# Side-chain swaps in a minibinder against an anti-sigma factor antagonist

The target was the anti-sigma factor antagonist from Planobispora.

Target sequence: MNLRFNVRARTDRVVVDVAGEIDTETALDLQDFLLTVVEQRGPRLVVKLSQVTFMDFTGIAALLHVRTATRFRGGDLAIIAPSRPIQLLLRAACVDQVFTLLSSDRGAIPAG

Starting binder sequence: MEEVLEEFEKLVEELKRINKAMDKAIEEAEKGDDEIDERIRELFREMQEFYERMQRLYRENYFLIRAWRRLRQ

Structure prediction before any mutation:
Amino acid sequence: MNLRFNVRARTDRVVVDVAGEIDTETALDLQDFLLTVVEQRGPRLVVKLSQVTFMDFTGIAALLHVRTATRFRGGDLAIIAPSRPIQLLLRAACVDQVFTLLSSDRGAIPAG
Amino acid sequence: MEEVLEEFEKLVEELKRINKAMDKAIEEAEKGDDEIDERIRELFREMQEFYERMQRLYRENYFLIRAWRRLRQ
Repeated sequence: MNLRFNVRARTDRVVVDVAGEIDTETALDLQDFLLTVVEQRGPRLVVKLSQVTFMDFTGIAALLHVRTATRFRGGDLAIIAPSRPIQLLLRAACVDQVFTLLSSDRGAIPAG
Repeated sequence: MEEVLEEFEKLVEELKRINKAMDKAIEEAEKGDDEIDERIRELFREMQEFYERMQRLYRENYFLIRAWRRLRQ
């Protein structure tokens, strides 16, 4: 509904900018879109959350599902620029060390 | 057909309930209760189980559930 995506290709990874609210009503849309990106563009995925204004635990579940798909294909899923409330959500779910968490595009995307 | 939609709605409602319980547990954890960390882990595990059931039902019944969700908007 208010969830929007922008896909940016990099040398050996894909960055997806996500905007809007990630909740029970939109988590499947997030999952479907990201899985399609993994299938079409490859398994090294970076999800930028800087424009995400709200996320609940279904959002984390969707991202974990996508991460499993990336790792099955030999890649990984990194999260960049989560807001402070989302950072706290990830820590509360004990998944802050499961995802590669980066603070910005310049420092978040490995030099490449 | 209607049974699939009822199950999907039940799963969505359970996920909302778990999210609410998780918000409360996080609020209590900010007050320094160490046992809340274990409760948060249990709630997250339960949420993952319901989410996997919901996403599997959605994938198996994509067009029906997608049409249903559009009608709710």

Nothing was measured; all structures and outcomes here were computed predictions.

## 1. N19R/I40L/F44Y

In the starting binder, which served as the first template, N19 hydrogen-bonded to target D56 and the backbone of F57. Binder I40 grazed target A92 and A93, while F44 sat among target F57, I60, L64, A93 and V95. Predicted affinity was lower with N19R/I40L/F44Y. The variant could not be placed reliably on the target. Lost hydrogen bonds or a hydroxyl in a nonpolar pocket could have been responsible.

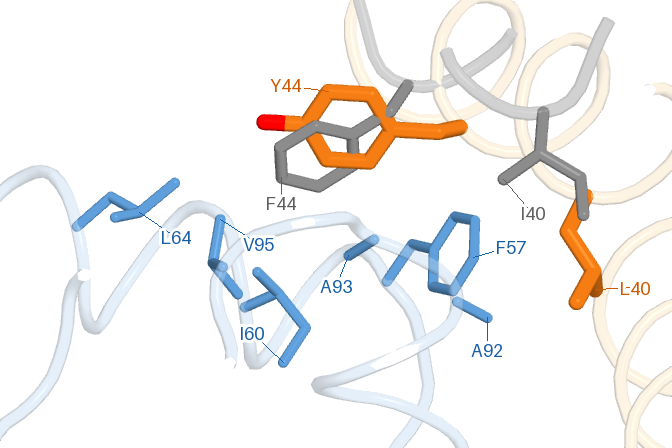
Binder swaps F44Y and I40L (old side chains gray, new ones orange) with target F57, I60, L64, A92, A93 and V95 (blue). These views use one predicted model apiece and draw its polar contacts as dashes; the text counts only contacts that most of the models share.

## 2. Y51L/E52N

Y51, on binder helix 2, lay against target L28, Q31, A61 and A62 and hydrogen-bonded to Q31; binder E52 had no lasting contact. Computed binding went down with Y51L/E52N, and the binding position became uncertain. Leucine lacks both the broad ring and the hydroxyl of tyrosine, which made Y51L the likelier cause.

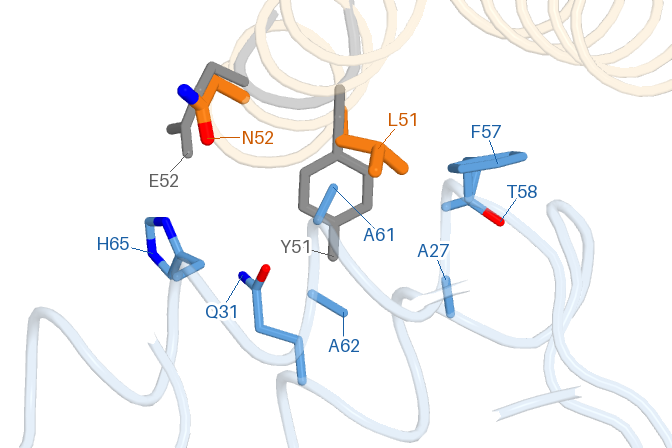
Y51L/E52N overlaid on the template's pose, near target Q31, A61, A62 and H65.

## 3. R69Q

From binder helix 3, R69 formed a salt bridge with target D29 and a hydrogen bond to the backbone of E25. R69Q was predicted to be harmful. No dependable complex emerged, probably because the shorter, neutral glutamine could not replace arginine's charge beside this acidic stretch.

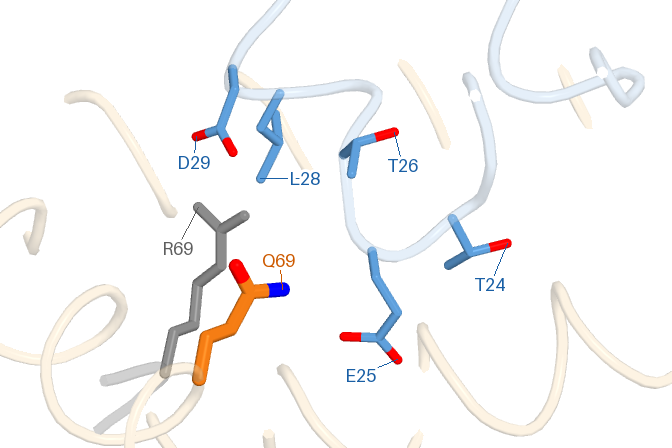
R69Q superimposed on the template's pose, with target E25, D29 and their neighbors.

## 4. M22F/R59P

M22, on binder helix 1, rested on target F57, and binder R59 brushed target H65 from helix 2. The M22F/R59P variant had weaker predicted binding and no well-defined placement. A rigid ring might have crowded target F57, or proline might have distorted the binder helix; the two effects could not be separated.

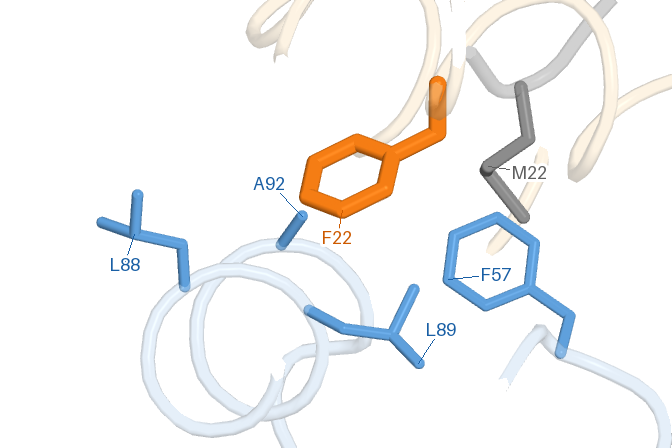
M22F with target F57, L88, L89 and A92.

## 5. M22Q

M22Q changed only the methionine lying against target F57. The variant was inferior by the score, and its contacts could not be assigned. Glutamine is close to methionine in size but polar, so the result suggested that this position needed a nonpolar surface against the target's ring.

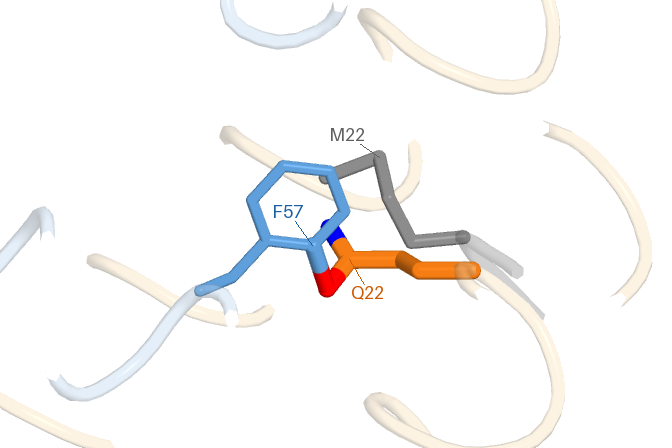
M22Q beside target F57.

## 6. E28A/Q48L/M54Y

Binder E28 made no consistent contact, Q48 skimmed target L64, and M54 leaned on target L28. Together, E28A/Q48L/M54Y were predicted to be harmless but brought no gain, so the template stayed. Binder Y54 kept the contact with target L28 and added a hydrogen bond to the backbone of T24. Binder L48 reached target A61 as M47 lost it, so gains and losses may have canceled.

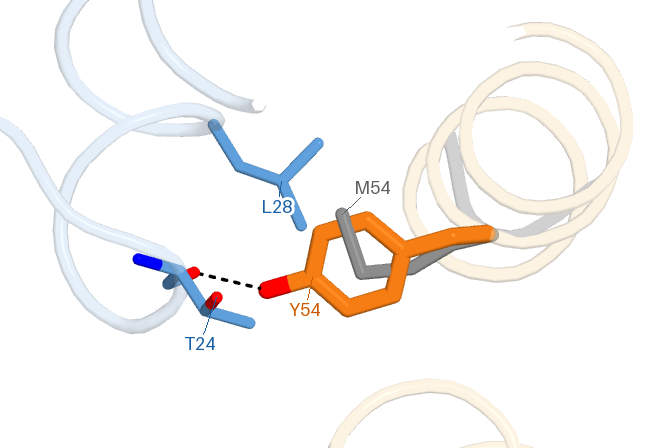
M54Y with target T24 and L28.

## 7. R41L/M47V

On binder helix 2, R41 just reached target C94, while M47 touched target F57, T58 and A61. R41L/M47V lowered predicted affinity. The pair removed a charge and shortened a nonpolar side chain, but without a trustworthy complex neither swap could be singled out.

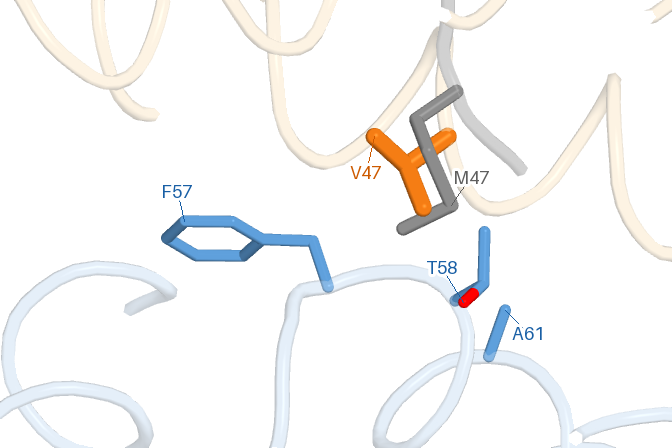
M47V laid over the template's pose, with target F57, T58 and A61.

## 8. L15A

L15, on binder helix 1, fitted against target T24 and T58. When it was cut back to alanine, computed binding went down and the binder's placement became unreliable. A lone methyl group was probably too short to cover those threonines.

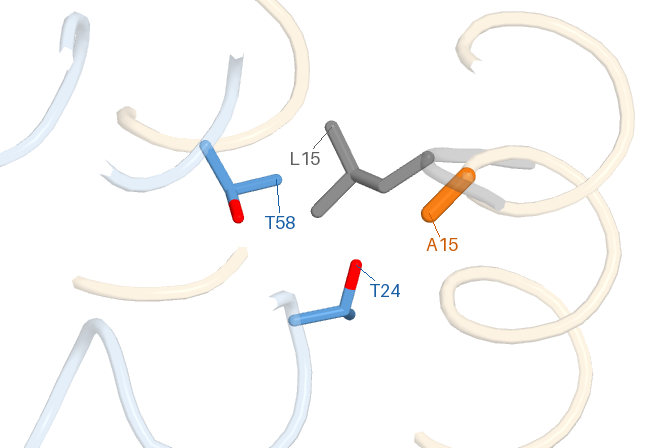
L15A overlaid on the template's pose, beside target T24 and T58.

## 9. M22D

M22D put aspartate where methionine had met target F57. Predicted binding was weaker, with no credible bound arrangement. As with glutamine, the likely cost was lost nonpolar contact, here joined by the difficulty of burying a charge.

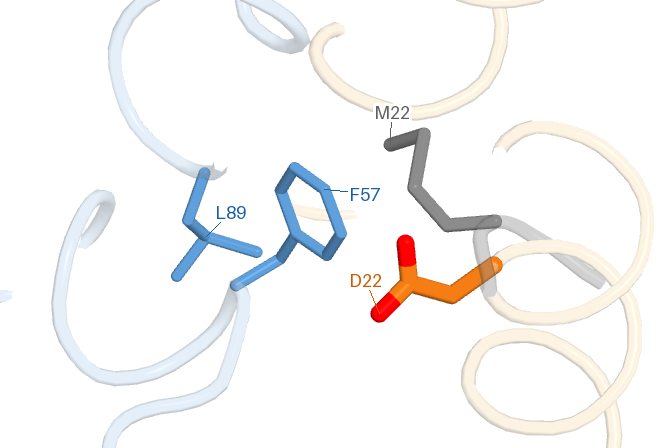
M22D placed on the template's pose, with target F57 and L89.

## 10. I26L/Q48V

I26, on binder helix 1, contacted target F57 and A92, while Q48 on helix 2 only grazed target L64. Predicted affinity was far higher with I26L/Q48V, and this variant became the template.

Binder L26 kept target F57 but not A92, and V48 had no persistent contact. Elsewhere, binder K16 gained packing against target T24, and N19 a hydrogen bond to target T58; binder L15 lost target T58, and M47 lost target A61. These mixed changes did not explain so large a gain. The helices may have settled differently on the target, but neither swap was tested alone.

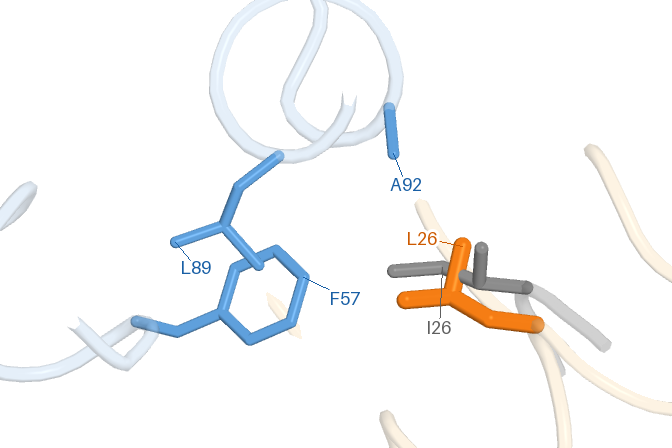
I26L with target F57, L89 and A92.

## 11. N19F/Y62K

Binder N19 now hydrogen-bonded to target D56, T58 and the backbone of F57, while Y62 on helix 3 lightly touched target D32. N19F/Y62K was far inferior by the score and gave no reliable complex. Phenylalanine's side chain cannot make those bonds. Together with the earlier N19R variant, this suggested a need for a compact polar residue, although both variants carried other swaps.

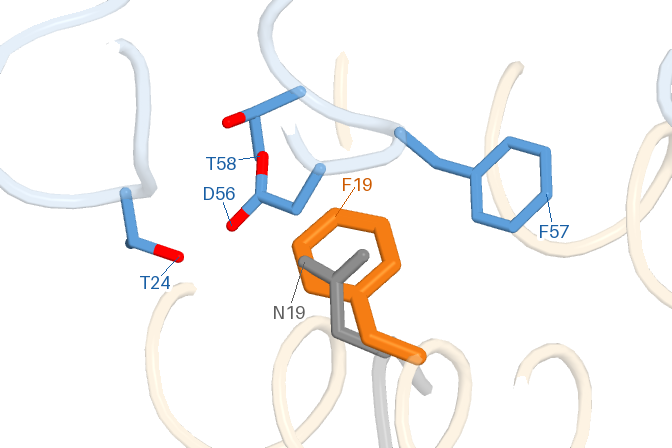
N19F among target T24, D56, F57 and T58.

## 12. Q55R

Q55, on binder helix 2, hydrogen-bonded to target Q31 and lay against H65. Computed binding went down sharply with Q55R. Arginine packed against target L28, Q31 and H65, but the bond to Q31 disappeared, as did one from binder E52 to target H65. The added packing apparently could not make up for these polar interactions.

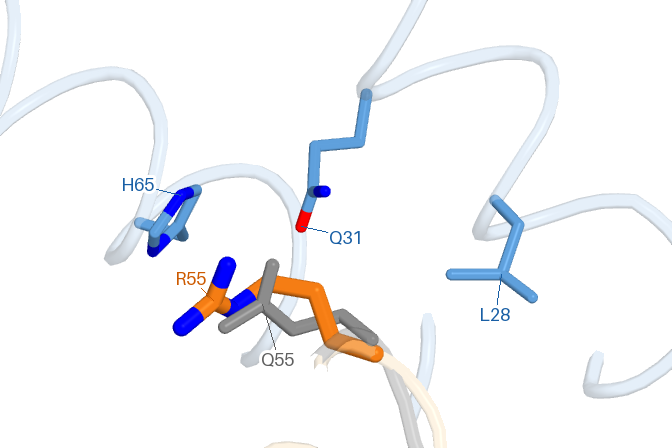
Q55R with target L28, Q31 and H65.

## 13. M22Y/Y51Q/Q55S

Binder M22 touched target F57, Y51 spanned target L28, Q31, T58, A61 and A62, and Q55 met target H65. Both Y51 and Q55 also hydrogen-bonded to target Q31. With M22Y/Y51Q/Q55S, predicted binding was much weaker and the interface was left undefined. Removing the ring at 51 and shortening 55 plausibly undid the contacts around target Q31, though a bulky tyrosine at 22 could have contributed.

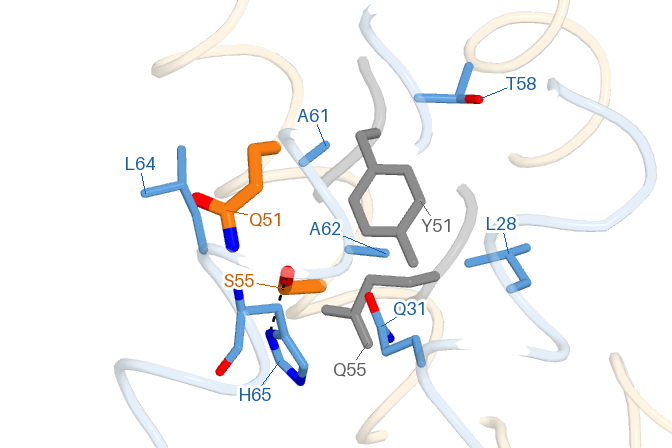
Y51Q and Q55S with target L28, Q31, T58, A61, A62 and H65.

## 14. F44Y/Q55M

Binder F44 occupied the nonpolar pocket of target F57, I60, L64, A93 and V95, and Q55 engaged target Q31 and H65. F44Y/Q55M was predicted to be very harmful. No convincing pose was found, and either swap could have been the cause: tyrosine brought a hydroxyl to the pocket, and methionine lacked glutamine's hydrogen-bonding amide.

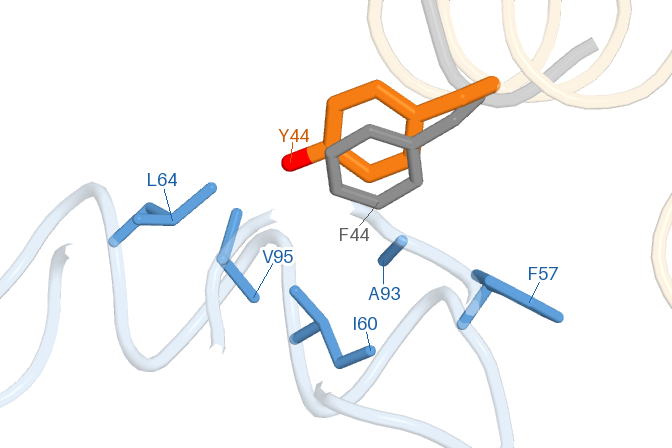
F44Y among target F57, I60, L64, A93 and V95.

## 15. V12K

V12, on binder helix 1, sat against target T24. Computed binding went up with V12K, and the swap entered the template. Lysine retained that contact and added a salt bridge to target E25. Its hydrocarbon stem probably stood in for valine while its charged tip reached the acid.

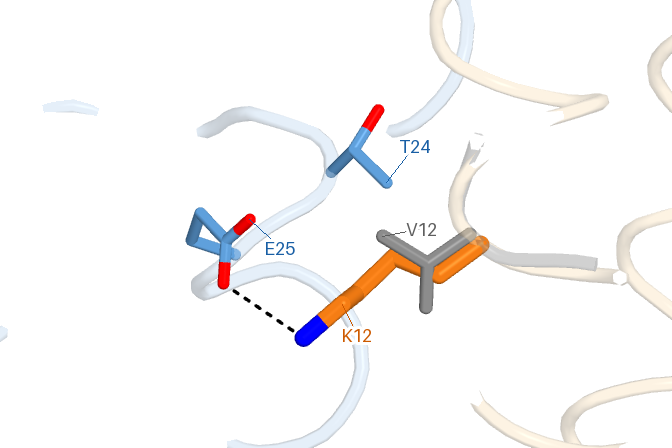
V12K beside target T24 and E25.

## 16. R39Y

R39, on binder helix 2, had no regular partner on the target. R39Y left predicted affinity about the same and was not kept. Tyrosine found no partner either, which probably explained the indifference to such different chemistry.

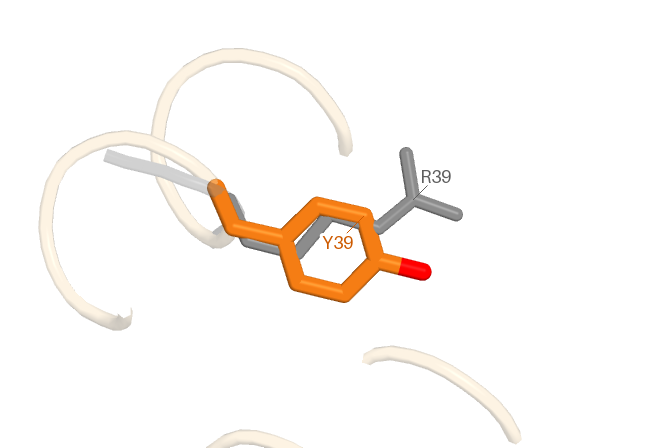
R39Y, with no target residue near enough to draw.

## 17. K16Q/M47S/V48T

Binder K16 touched target T24 and formed a salt bridge with E25. Binder M47 lay on target F57 and T58, and V48 brushed target A61 and L64. Predicted affinity was far lower for K16Q/M47S/V48T.

Binder Q16 hydrogen-bonded to target T24 but lost the salt bridge, S47 kept only target F57, and T48 made no stable contact. Binder N19 also lost its bond to target T58, although L15 gained packing with target T58 and I40 with target A92. The missing charge and a more polar helix 2 were both plausible causes.

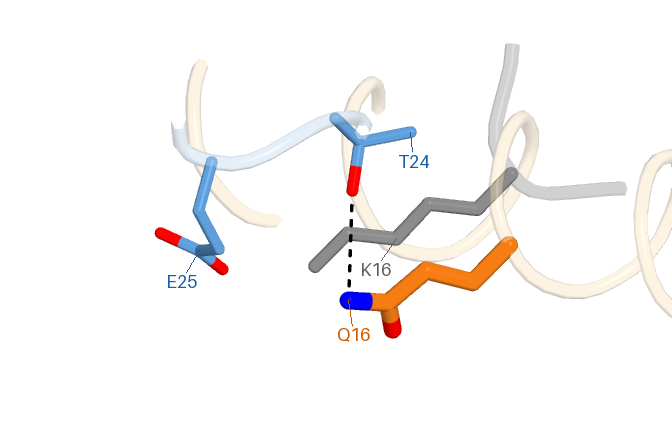
K16Q with target T24 and E25.

## 18. L26M/D37Q/M47V

In this template, binder L26 touched target A92, D37 had no sustained contact, and M47 met target F57 and T58. L26M/D37Q/M47V gave stronger predicted binding and became the template.

Binder M26 reached target F57, L89 and A92, Q37 remained unengaged, and V47 held only target F57. Binder I40 gained contact with target A92, while N19 lost its hydrogen bond to target D56. Flexible methionine may have filled the nonpolar patch better, but its effect was not isolated. M47V had also appeared in the inferior variant 7, so its own contribution remained unclear.

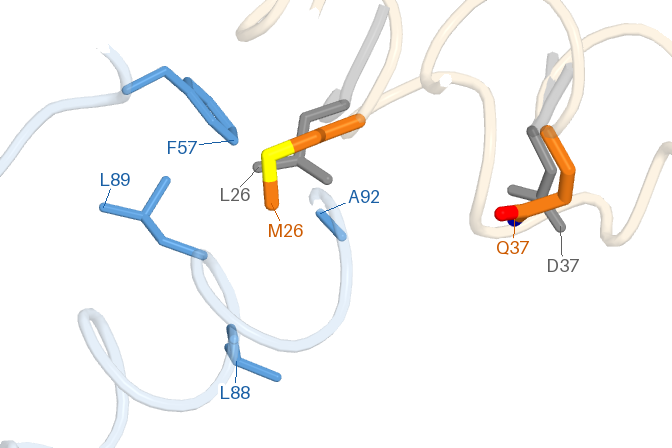
L26M and D37Q, with target F57, L88, L89 and A92.

## 19. E6R/E13R

Neither E6 nor E13, on binder helix 1, contacted the target consistently. Computed binding was essentially unchanged by E6R/E13R, and the template was retained. The arginines made no lasting contacts either, suggesting that added positive charge did little without an acidic partner in reach.

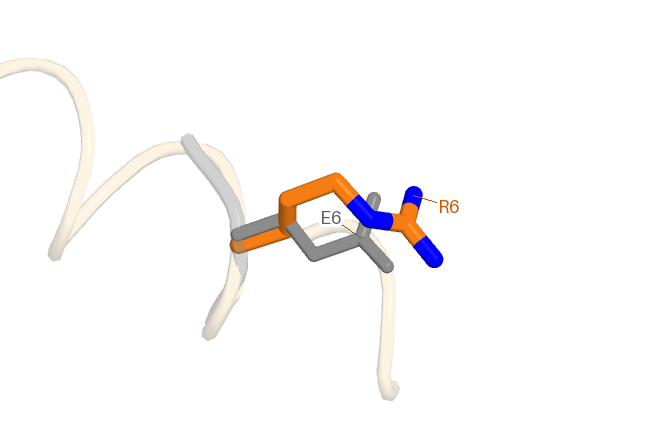
E6R, with no target residue close enough to show.

## The resulting design

The best design was variant 18, which differed from the start by V12K/I26M/D37Q/M47V/Q48V. Its predicted affinity was far higher than the starting binder's, and its interface was modelled with confidence.

Final binder sequence: MEEVLEEFEKLKEELKRINKAMDKAMEEAEKGDDEIQERIRELFREVVEFYERMQRLYRENYFLIRAWRRLRQ

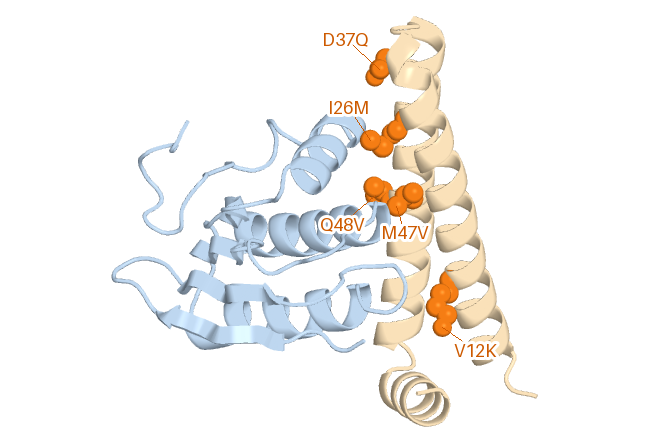
The final complex, with the target pale blue, the binder pale orange and side chains that differ from the start as orange spheres.

## What the predictions favored

Against the nonpolar surface around target F57, the predictions favored hydrophobic binder side chains: phenylalanine at 44, methionine at 22 and 26, and valine or methionine at 47. Valine at 48 arrived with the large gain, though it had no clear contact role. Binder L15 appeared to need its bulk against target T24. Binder F8 and M54 covered target L28; the former was never varied, and tyrosine at 54 was tolerated in combination.

Near acidic target E25 and D29, the favored residues were positive and close enough to pair: lysine at binder 12 and 16, and arginine at 69. Single swaps supported this at 12 and 69. The preferred hydrogen-bonding partners were binder N19 for target T58 and the F57 backbone, and binder Y51 and Q55 for target Q31. Binder E52 and Y58 also bonded to target H65 and D32, respectively, but were not tested individually.

The predictions argued most directly against glutamine or aspartate at binder 22, alanine at 15, arginine at 55 and loss of the charge at 69. Combined swaps cautioned, less firmly, against large residues at 19, aromatic rings at 22, a hydroxyl at 44, removal of the ring at 51 and proline within a helix. Swaps away from the interface, at 6, 13 and 39, offered no predicted benefit.